How can a protein grip a surface where acidic side chains lie among greasy ones? Covering a hydrophobic patch releases water favorably, but covering a carboxylate is costly unless something replaces its hydrogen bonds. That was the problem posed by a stretch of helix and loop on a DUF1493 family protein from Pseudomonas.

The target sequence, possibly one domain of the protein: MSLKTAINLDLGCDGADAEQLMQELEELFVIDFIDYDAYRYFQPEGYDVFLKRRAKGRGDKIPLTIGMLYQAIKAKRWDTQELESL

The starting binder, a nanobody of 118 residues: QVQLVESGGGLVRPGGSLRLSCAASGSISSFSYMGWYRQAPGKQRELVARITRSGITYYADSVKGRFTISRDNAKNAVYLQMNSLKPEDTAVYYCNAFTWRGGARSYWGQGTQVTVSS

The predicted pose of the binder on its target:
């Protein structure tokens, strides 16, 4: 596992699991998540079931990497532009 | 859906104190955290203090030791006690609340002016 490992694309972390993880990180490390947009990294779970899509799923989703989590913890803030430029 | 109303701002001399209040229209226990931001003319809005549901607090370095955030779940309110005020604390202060419920969502008050001047 490395700083380039994407929890959403490489480890199969999904919307509900990710929300729980991010909430735990926020509480433990006191991170400001005002700029966080989950849809950039995950599909909305309820609407995928309804639509029955055959898409590749995550072809257009941005990797949410371990390095991004680490930097957000250090900065005490989720800054989408900064983190996605790593 | 949730409304936040700030009060307690005003004009105060350097070294003085003010207590800001933020009243919520719903239960504050449902938010992951609440806090205070401020914005001075010509500057970006900055985090001043925040408090989590479990009571963990964070303060910007510029206010640490002078400001205290607290919450009262029974009154659905969050407070910012500001002591030893300085002219550089002059700004509009905004109450903020954040929740993970229904996706990441933020709620903001309309702001209250704090002016520290001789």
């Amino acid at each position: 596992m490395s700083l380039k490992t994407a929890i959403n694309l490489d480890l199969g972390c999904d919307g509900a699991d990710a929300e729980q993880l991010m909430q735990e990180l926020e509480e433990l490390f006191v991170i400001d998540f005002i700029d966080y947009d989950a849809y950039r990294y995950f599909q909305p779970e309820g609407y995928d079931v309804f639509l029955k899509r055959r898409a590749k799923g995550r072809g257009d989703k941005i990797p949410l990497t371990i390095g991004m989590l680490y930097q957000a913890i250090k900065a005490k803030r989720w800054d989408t532009q900064e983190l996605e430029s790593l | 859906q949730v409304q936040l109303v700030e009060s307690g701002g005003g004009l105060v001399r350097p070294g003085g104190s003010l207590r800001l209040s933020c009243a919520a229209s719903g239960s504050i226990s449902s938010f992951s955290y609440m806090g205070w931001y401020r914005q001075a003319p010509g500057k970006q809005r900055e985090l001043v203090a925040r408090i989590t549901r479990s009571g963990i607090t964070y303060y910007a370095d510029s206010v640490k030791g002078r400001f205290t955030i607290s919450r009262d779940n029974a009154k659905n309110a969050v407070y910012l006690q500001m002591n030893s005020l300085k002219p550089e604390d002059t700004a509009v202060y905004y109450c903020n609340a954040f929740t993970w419920r229904g996706g990441a969502r933020s709620y903001w008050g309309q702001g209250t002016q704090v002016t520290v001047s001789s």

All structures and binding effects here were predicted by a model, and experiments might show something different. Numbering is sequential along each chain, with no antibody scheme applied. Each design was built on and compared with the template, meaning the best design up to that point. The starting nanobody had no reliable placement on the target.

## Design 1: S32N and I56N

S32N in CDR1, together with I56N in CDR2, was predicted to boost binding. The nanobody now took up a defined position. Its N56 hydrogen-bonded to the backbone of target E27, while its N32 just brushed target Q23, E26 and E27. Amides plausibly suited this polar edge, although neither change was tested alone. This design became the template.

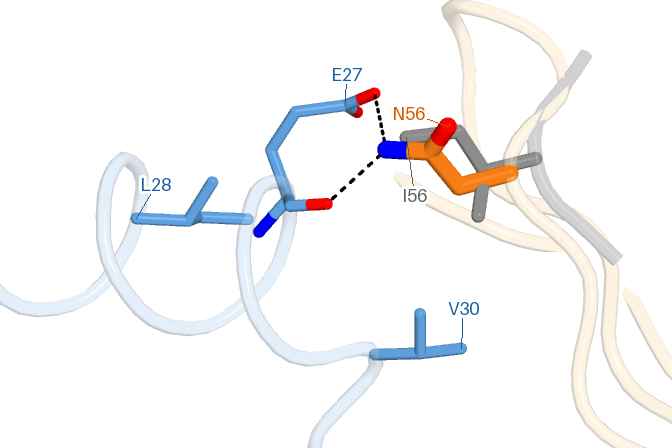
I56N near target E27, L28 and V30, with the old side chain in gray, the new one in orange and target residues in blue. Here and below, any dashes link polar atoms that lie close in one sampled model; the text counts only contacts that most of the models share.

## Design 2: R53S and F98I

With R53S in CDR2 and F98I in CDR3, the modelled interface deteriorated sharply. In the template, R53 made a backbone hydrogen bond to target E27, and F98 lay against target F33 and I34. The variant could not be placed with confidence. Losing a positive charge near acids, or a ring on a hydrophobic patch, could each have mattered.

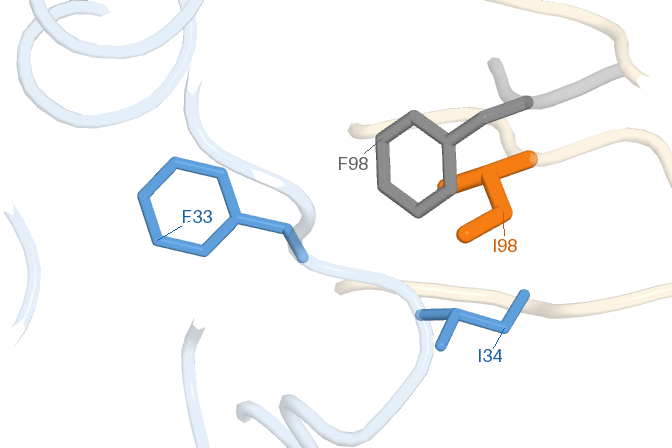
F98I beside target F33 and I34.

## Design 3: R50Y

R50Y, in CDR2, was strongly disfavored by the calculation. The arginine had formed a salt bridge with target D32, rested against V30 and D32, and hydrogen-bonded to the backbones of V30 and K76. Tyrosine offered bulk without the charge or the multiple hydrogen-bond donors, which may explain why no dependable pose remained.

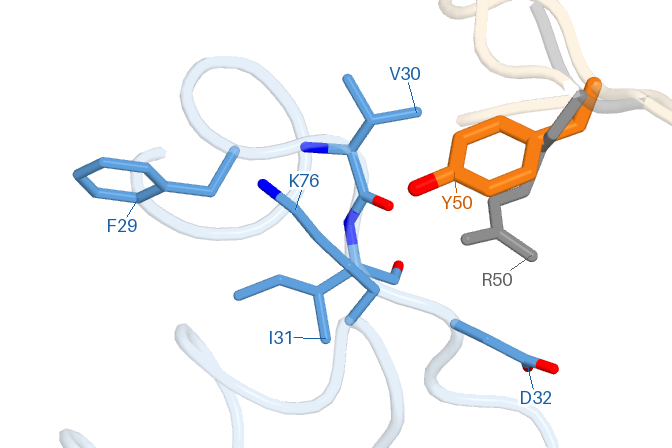
R50Y laid onto the template's pose, with target V30, D32 and K76.

## Design 4: F98L

For F98L, the predicted effect was about neutral. Leucine still met target F33 but no longer I34. Elsewhere in CDR3, W100 came to rest on target E26 and G103 gained a backbone hydrogen bond to target E19, perhaps making up the difference. The template kept its phenylalanine.

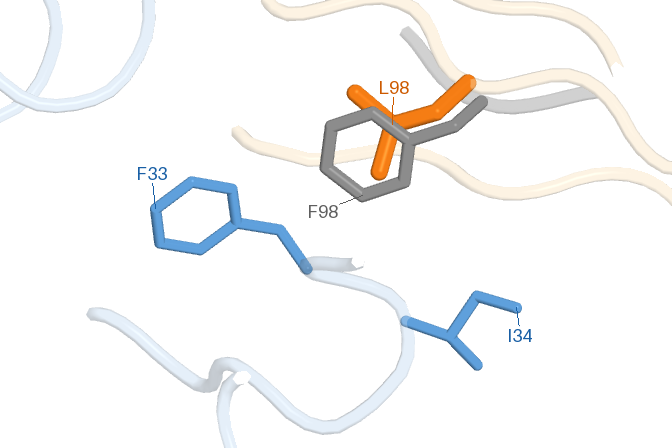
F98L next to target F33 and I34.

## Design 5: S54F and A104I

Combining S54F in CDR2 with A104I in CDR3 gave a much poorer predicted binder. S54 had hydrogen-bonded to target E27 through both backbone and side chain, whereas A104 only grazed target Y36. The variant had no settled position. Trading a hydroxyl for a phenyl ring beside a carboxylate was the likelier cause, though the pair left that open.

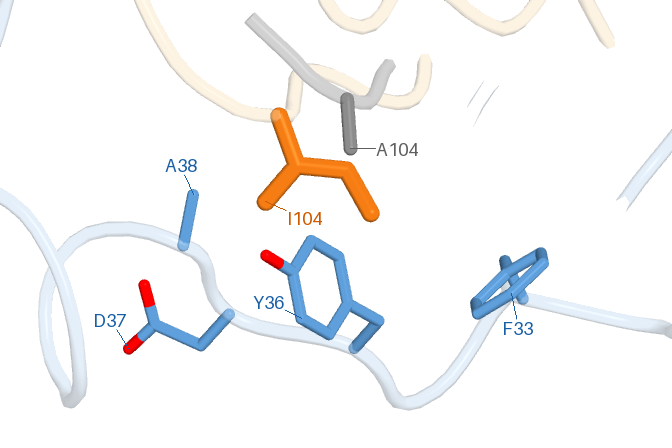
A104I near target F33, Y36, D37 and A38.

## Design 6: Y33H and S106F

Y33H in CDR1 and S106F in CDR3 had a negative predicted effect. Binder Y33 had leaned on target E26 and hydrogen-bonded to D32 and the backbone of F33, while binder S106 sat against target I34. No trustworthy pose survived, and the loss could not be assigned to either change.

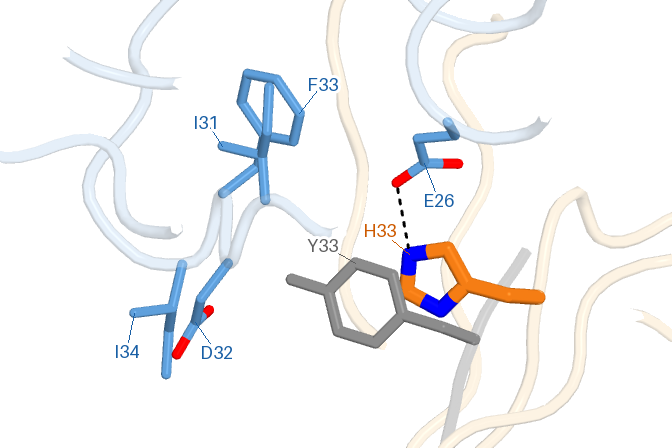
Y33H among target E26, D32, F33 and I34.

## Design 7: S54N and R101N

S54N with R101N, in CDR3, left predicted binding essentially unchanged. N54 preserved both kinds of hydrogen bond to target E27 and also packed against it, although neighboring R53 lost its backbone bond there. Position 101 gave up only a faint touch on target E19. A compact amide could apparently stand in for the hydroxyl, but the template stayed as it was.

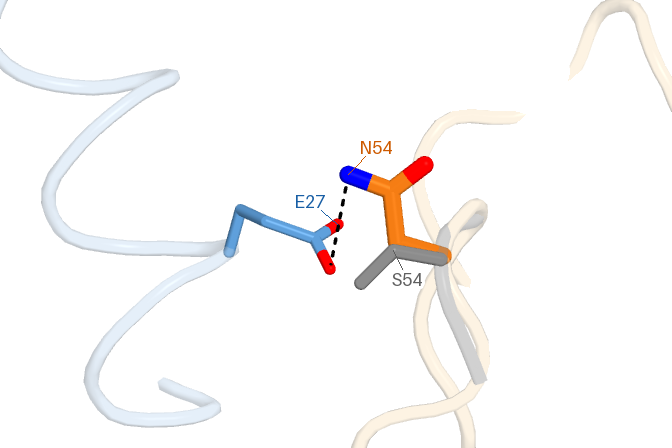
S54N beside target E27.

## Design 8: G102L and A104K

The modelled interface improved with two CDR3 changes, G102L and A104K. Neither new side chain made a lasting contact with the target, and framework residues Y37 and W108 lost their packing on target I34, so the contacts did not explain the gain. A stiffer loop or added positive charge near an acidic protein was conceivable. Both changes entered the template.

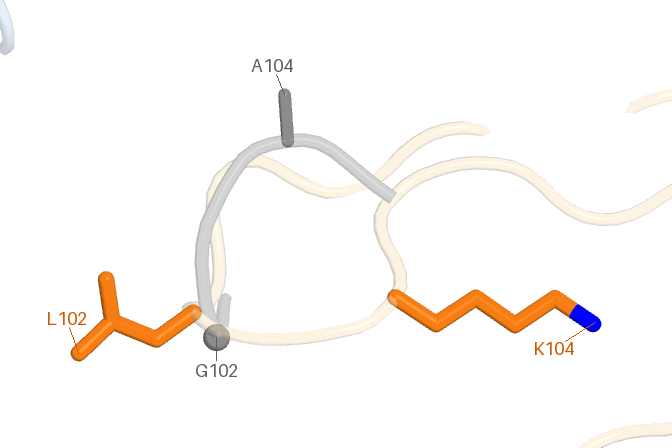
A104K and G102L, with the old binder laid onto the new pose and no target residue close enough to be drawn.

## Design 9: F98L

On this template, F98L was predicted to diminish binding. The ring's packing on target F33 and I34 gave way to an uncertain pose. The same change had been neutral earlier, so tolerance for leucine seemed to depend on the rest of CDR3.

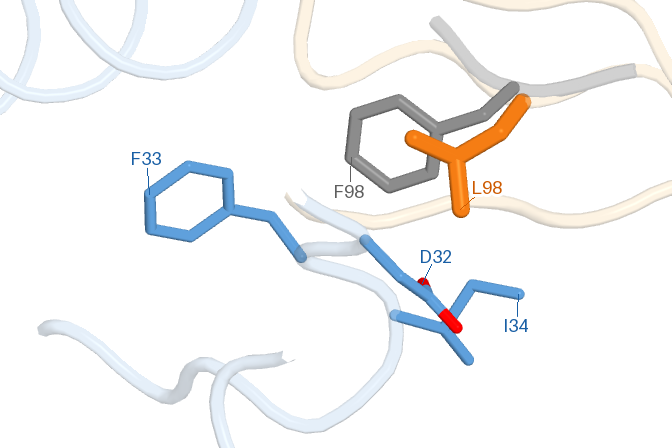
F98L laid onto the template's pose, with target D32, F33 and I34.

## Design 10: S54Q

S54Q made a far poorer predicted binder. The serine's hydrogen bonds to target E27 went, along with any reliable placement. Glutamine is just one methylene longer than the asparagine tolerated earlier, suggesting that this position needed a short side chain as well as a polar one.

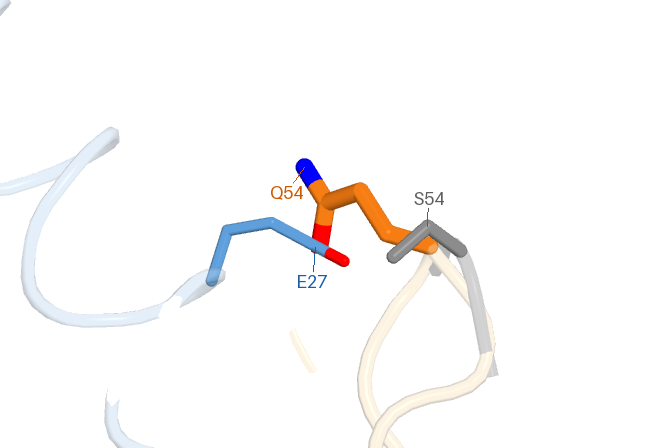
S54Q laid onto the template's pose, beside target E27.

## Design 11: N32R and R50S

The predicted effect of N32R with R50S was strongly negative, and the complex lost its defined arrangement. Binder N32 had only skimmed the target helix, but R50 had supplied the salt bridge to target D32 and the bond to the V30 backbone. Serine was probably too short for either job, and an arginine elsewhere did not rescue the design.

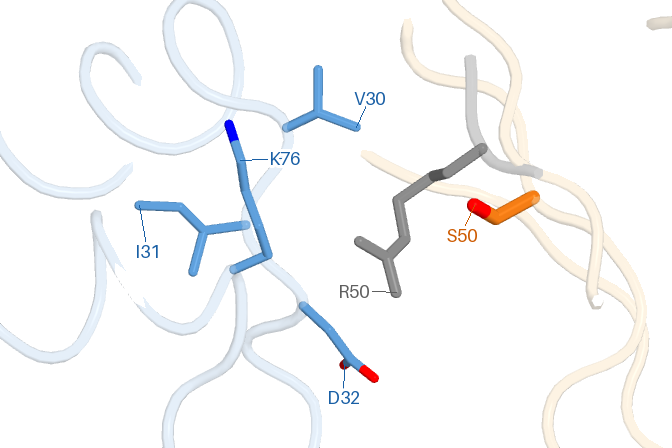
R50S near target V30, I31, D32 and K76.

## Design 12: S106D

The calculation disfavored S106D. Serine had packed on target I34, whereas aspartate found no stable contact, and the nanobody shifted. Binder Y33 left target E26 and D32 for F33 and I34, and binder R53 gained a hydrogen bond to target Q23. A carboxylate was presumably a poor neighbor for isoleucine on an already acidic surface.

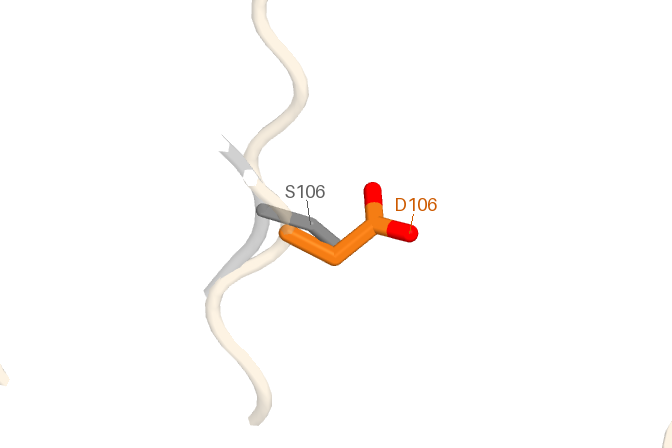
S106D, with the old binder laid onto the new pose and no target residue near enough to be drawn.

## Design 13: N56K and F98W

N56K and F98W together were predicted to diminish binding greatly. They replaced the amide that bonded to the backbone of target E27 and the ring that covered target F33 and I34, leaving no credible pose. Either larger side chain might have disturbed the fit.

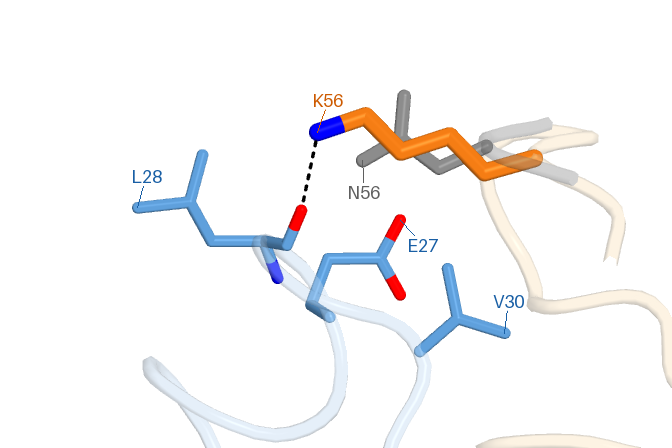
N56K near target E27, L28 and V30.

## Design 14: Y33K

Y33K caused the modelled interface to deteriorate severely. The tyrosine had packed on target E26 and D32 and hydrogen-bonded to D32 and the F33 backbone; with lysine, the nanobody's position became uncertain. Evidently, placing a positive charge near two acids was not enough.

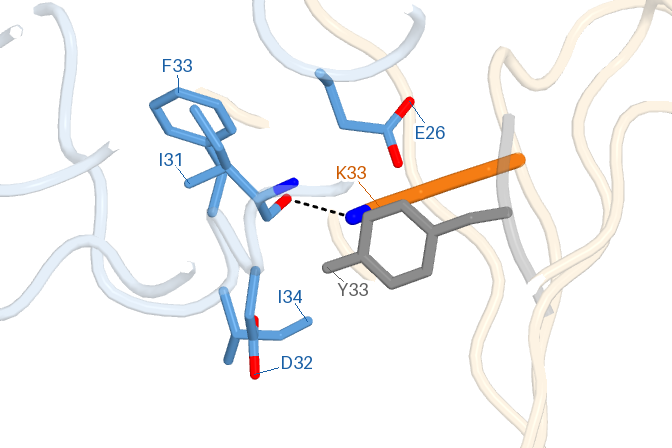
Y33K among target E26, D32, F33 and I34.

## Design 15: R53S and S54N

R53S paired with S54N was heavily disfavored by the calculation. Both original residues had hydrogen-bonded to target E27, and the variant had no well-defined pose. Since N54 had been tolerated on an earlier template, suspicion fell on R53S. Its bond used the backbone, but the arginine side chain may have contributed charge or loop shape.

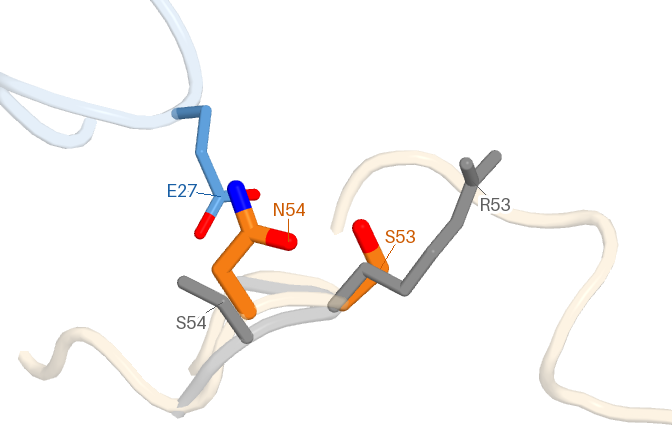
S54N and R53S laid onto the template's pose, beside target E27.

## Design 16: T52K and R53K

Two CDR2 changes, T52K and R53K, had a large negative predicted effect. T52 had hydrogen-bonded to target E27 and nestled against E27 and V30, next to the backbone bond from R53. The pose became unreliable despite the added charge. Lysine may have been too long for the threonine's place, though the two changes were not separated.

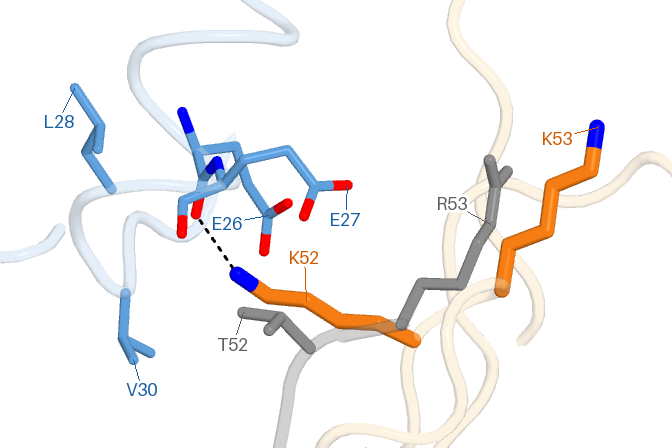
T52K and R53K near target E26, E27, L28 and V30.

## Design 17: R50V

R50V was a much poorer predicted binder, with no convincing placement. Valine could neither pair with target D32 nor offer a side-chain hydrogen bond to the V30 backbone. As with tyrosine and serine, the likely deficit was arginine's combination of reach and charge.

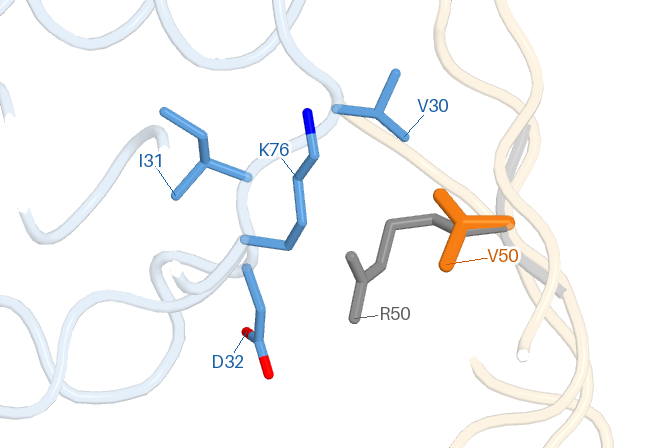
R50V laid onto the template's pose, with target V30, I31, D32 and K76.

## Design 18: Y33G

Y33G was predicted to boost binding greatly. The tyrosine's packing and hydrogen bonds disappeared, and G33 instead made a backbone hydrogen bond to target E26. Binder W108 regained its packing on target I34, while R50 lost its bond to the V30 backbone. Removing the side chain perhaps let the nanobody settle more comfortably, something neither histidine nor lysine would have allowed. This design became the template.

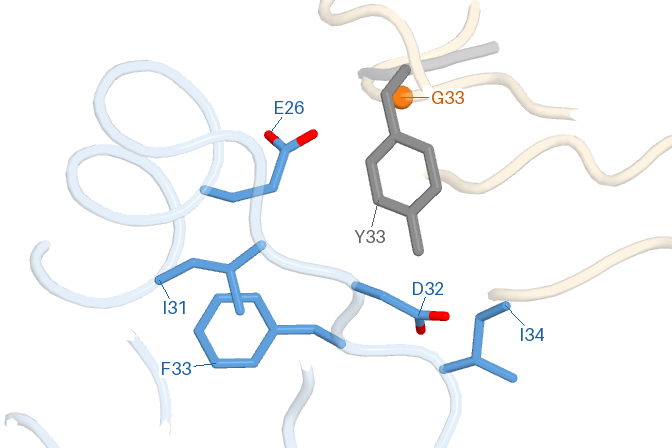
Y33G among target E26, D32, F33 and I34.

## Design 19: N56T and S106D

With N56T and S106D, the modelled interface deteriorated drastically. N56 had bonded to the backbone of target E27 and S106 had touched target I34, but the variant could not be reliably positioned. S106D had already been unfavorable alone, so the threonine's share remained unknown.

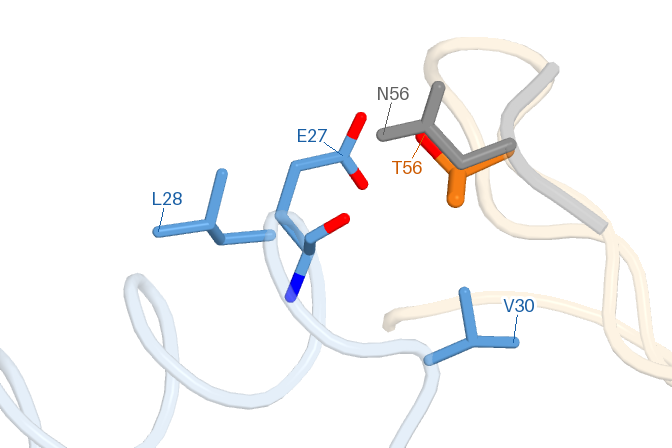
N56T laid onto the template's pose, near target E27, L28 and V30.

## What the predictions favored

The best design overall was design 18, which carried S32N, Y33G, I56N, G102L and A104K. It was a far better predicted binder than the start, with a confidently modelled interface.

Its sequence: QVQLVESGGGLVRPGGSLRLSCAASGSISSFNGMGWYRQAPGKQRELVARITRSGNTYYADSVKGRFTISRDNAKNAVYLQMNSLKPEDTAVYYCNAFTWRLGKRSYWGQGTQVTVSS

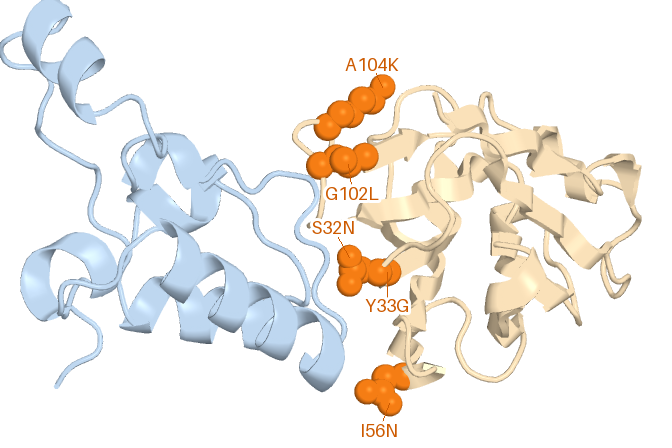
The whole final complex, with the target in pale blue, the binder in pale orange and the side chains that differ from the start as orange spheres.

On the acidic helix, the predictions favored precisely placed hydrogen bonds. Binder T52, R53, S54 and N56 converged on target E27, and position 54 suited a short polar side chain. At binder position 33, glycine did best, with its backbone bonded to target E26.

Along the target loop, arginine was favored at binder position 50. It packed on target V30 and D32, although its earlier salt bridge was not among the final contacts. Binder Y37 hydrogen-bonded to D32, and binder Y58 lay against target V30 and K76.

The hydrophobic patch was covered mainly by CDR3. Binder F98, the most dependable choice at its position, spanned target F33 and I34, and binder N96, S106 and W108 also gathered around I34. Binder W100 stretched across target E19, M22, Q23, F33 and Y36, while binder R105 formed a salt bridge with E19.

The predictions argued against replacing R50, lengthening position 54 beyond asparagine, or putting an acid at 106. Designs that altered R53 also fared poorly, though always with a second change. Positive charge was no general remedy for this acidic target, as lysine at binder position 33 showed. The calculation favored short hydrogen-bonding groups around target E27, aromatic cover over target F33 and I34, and no side chain at all at binder position 33.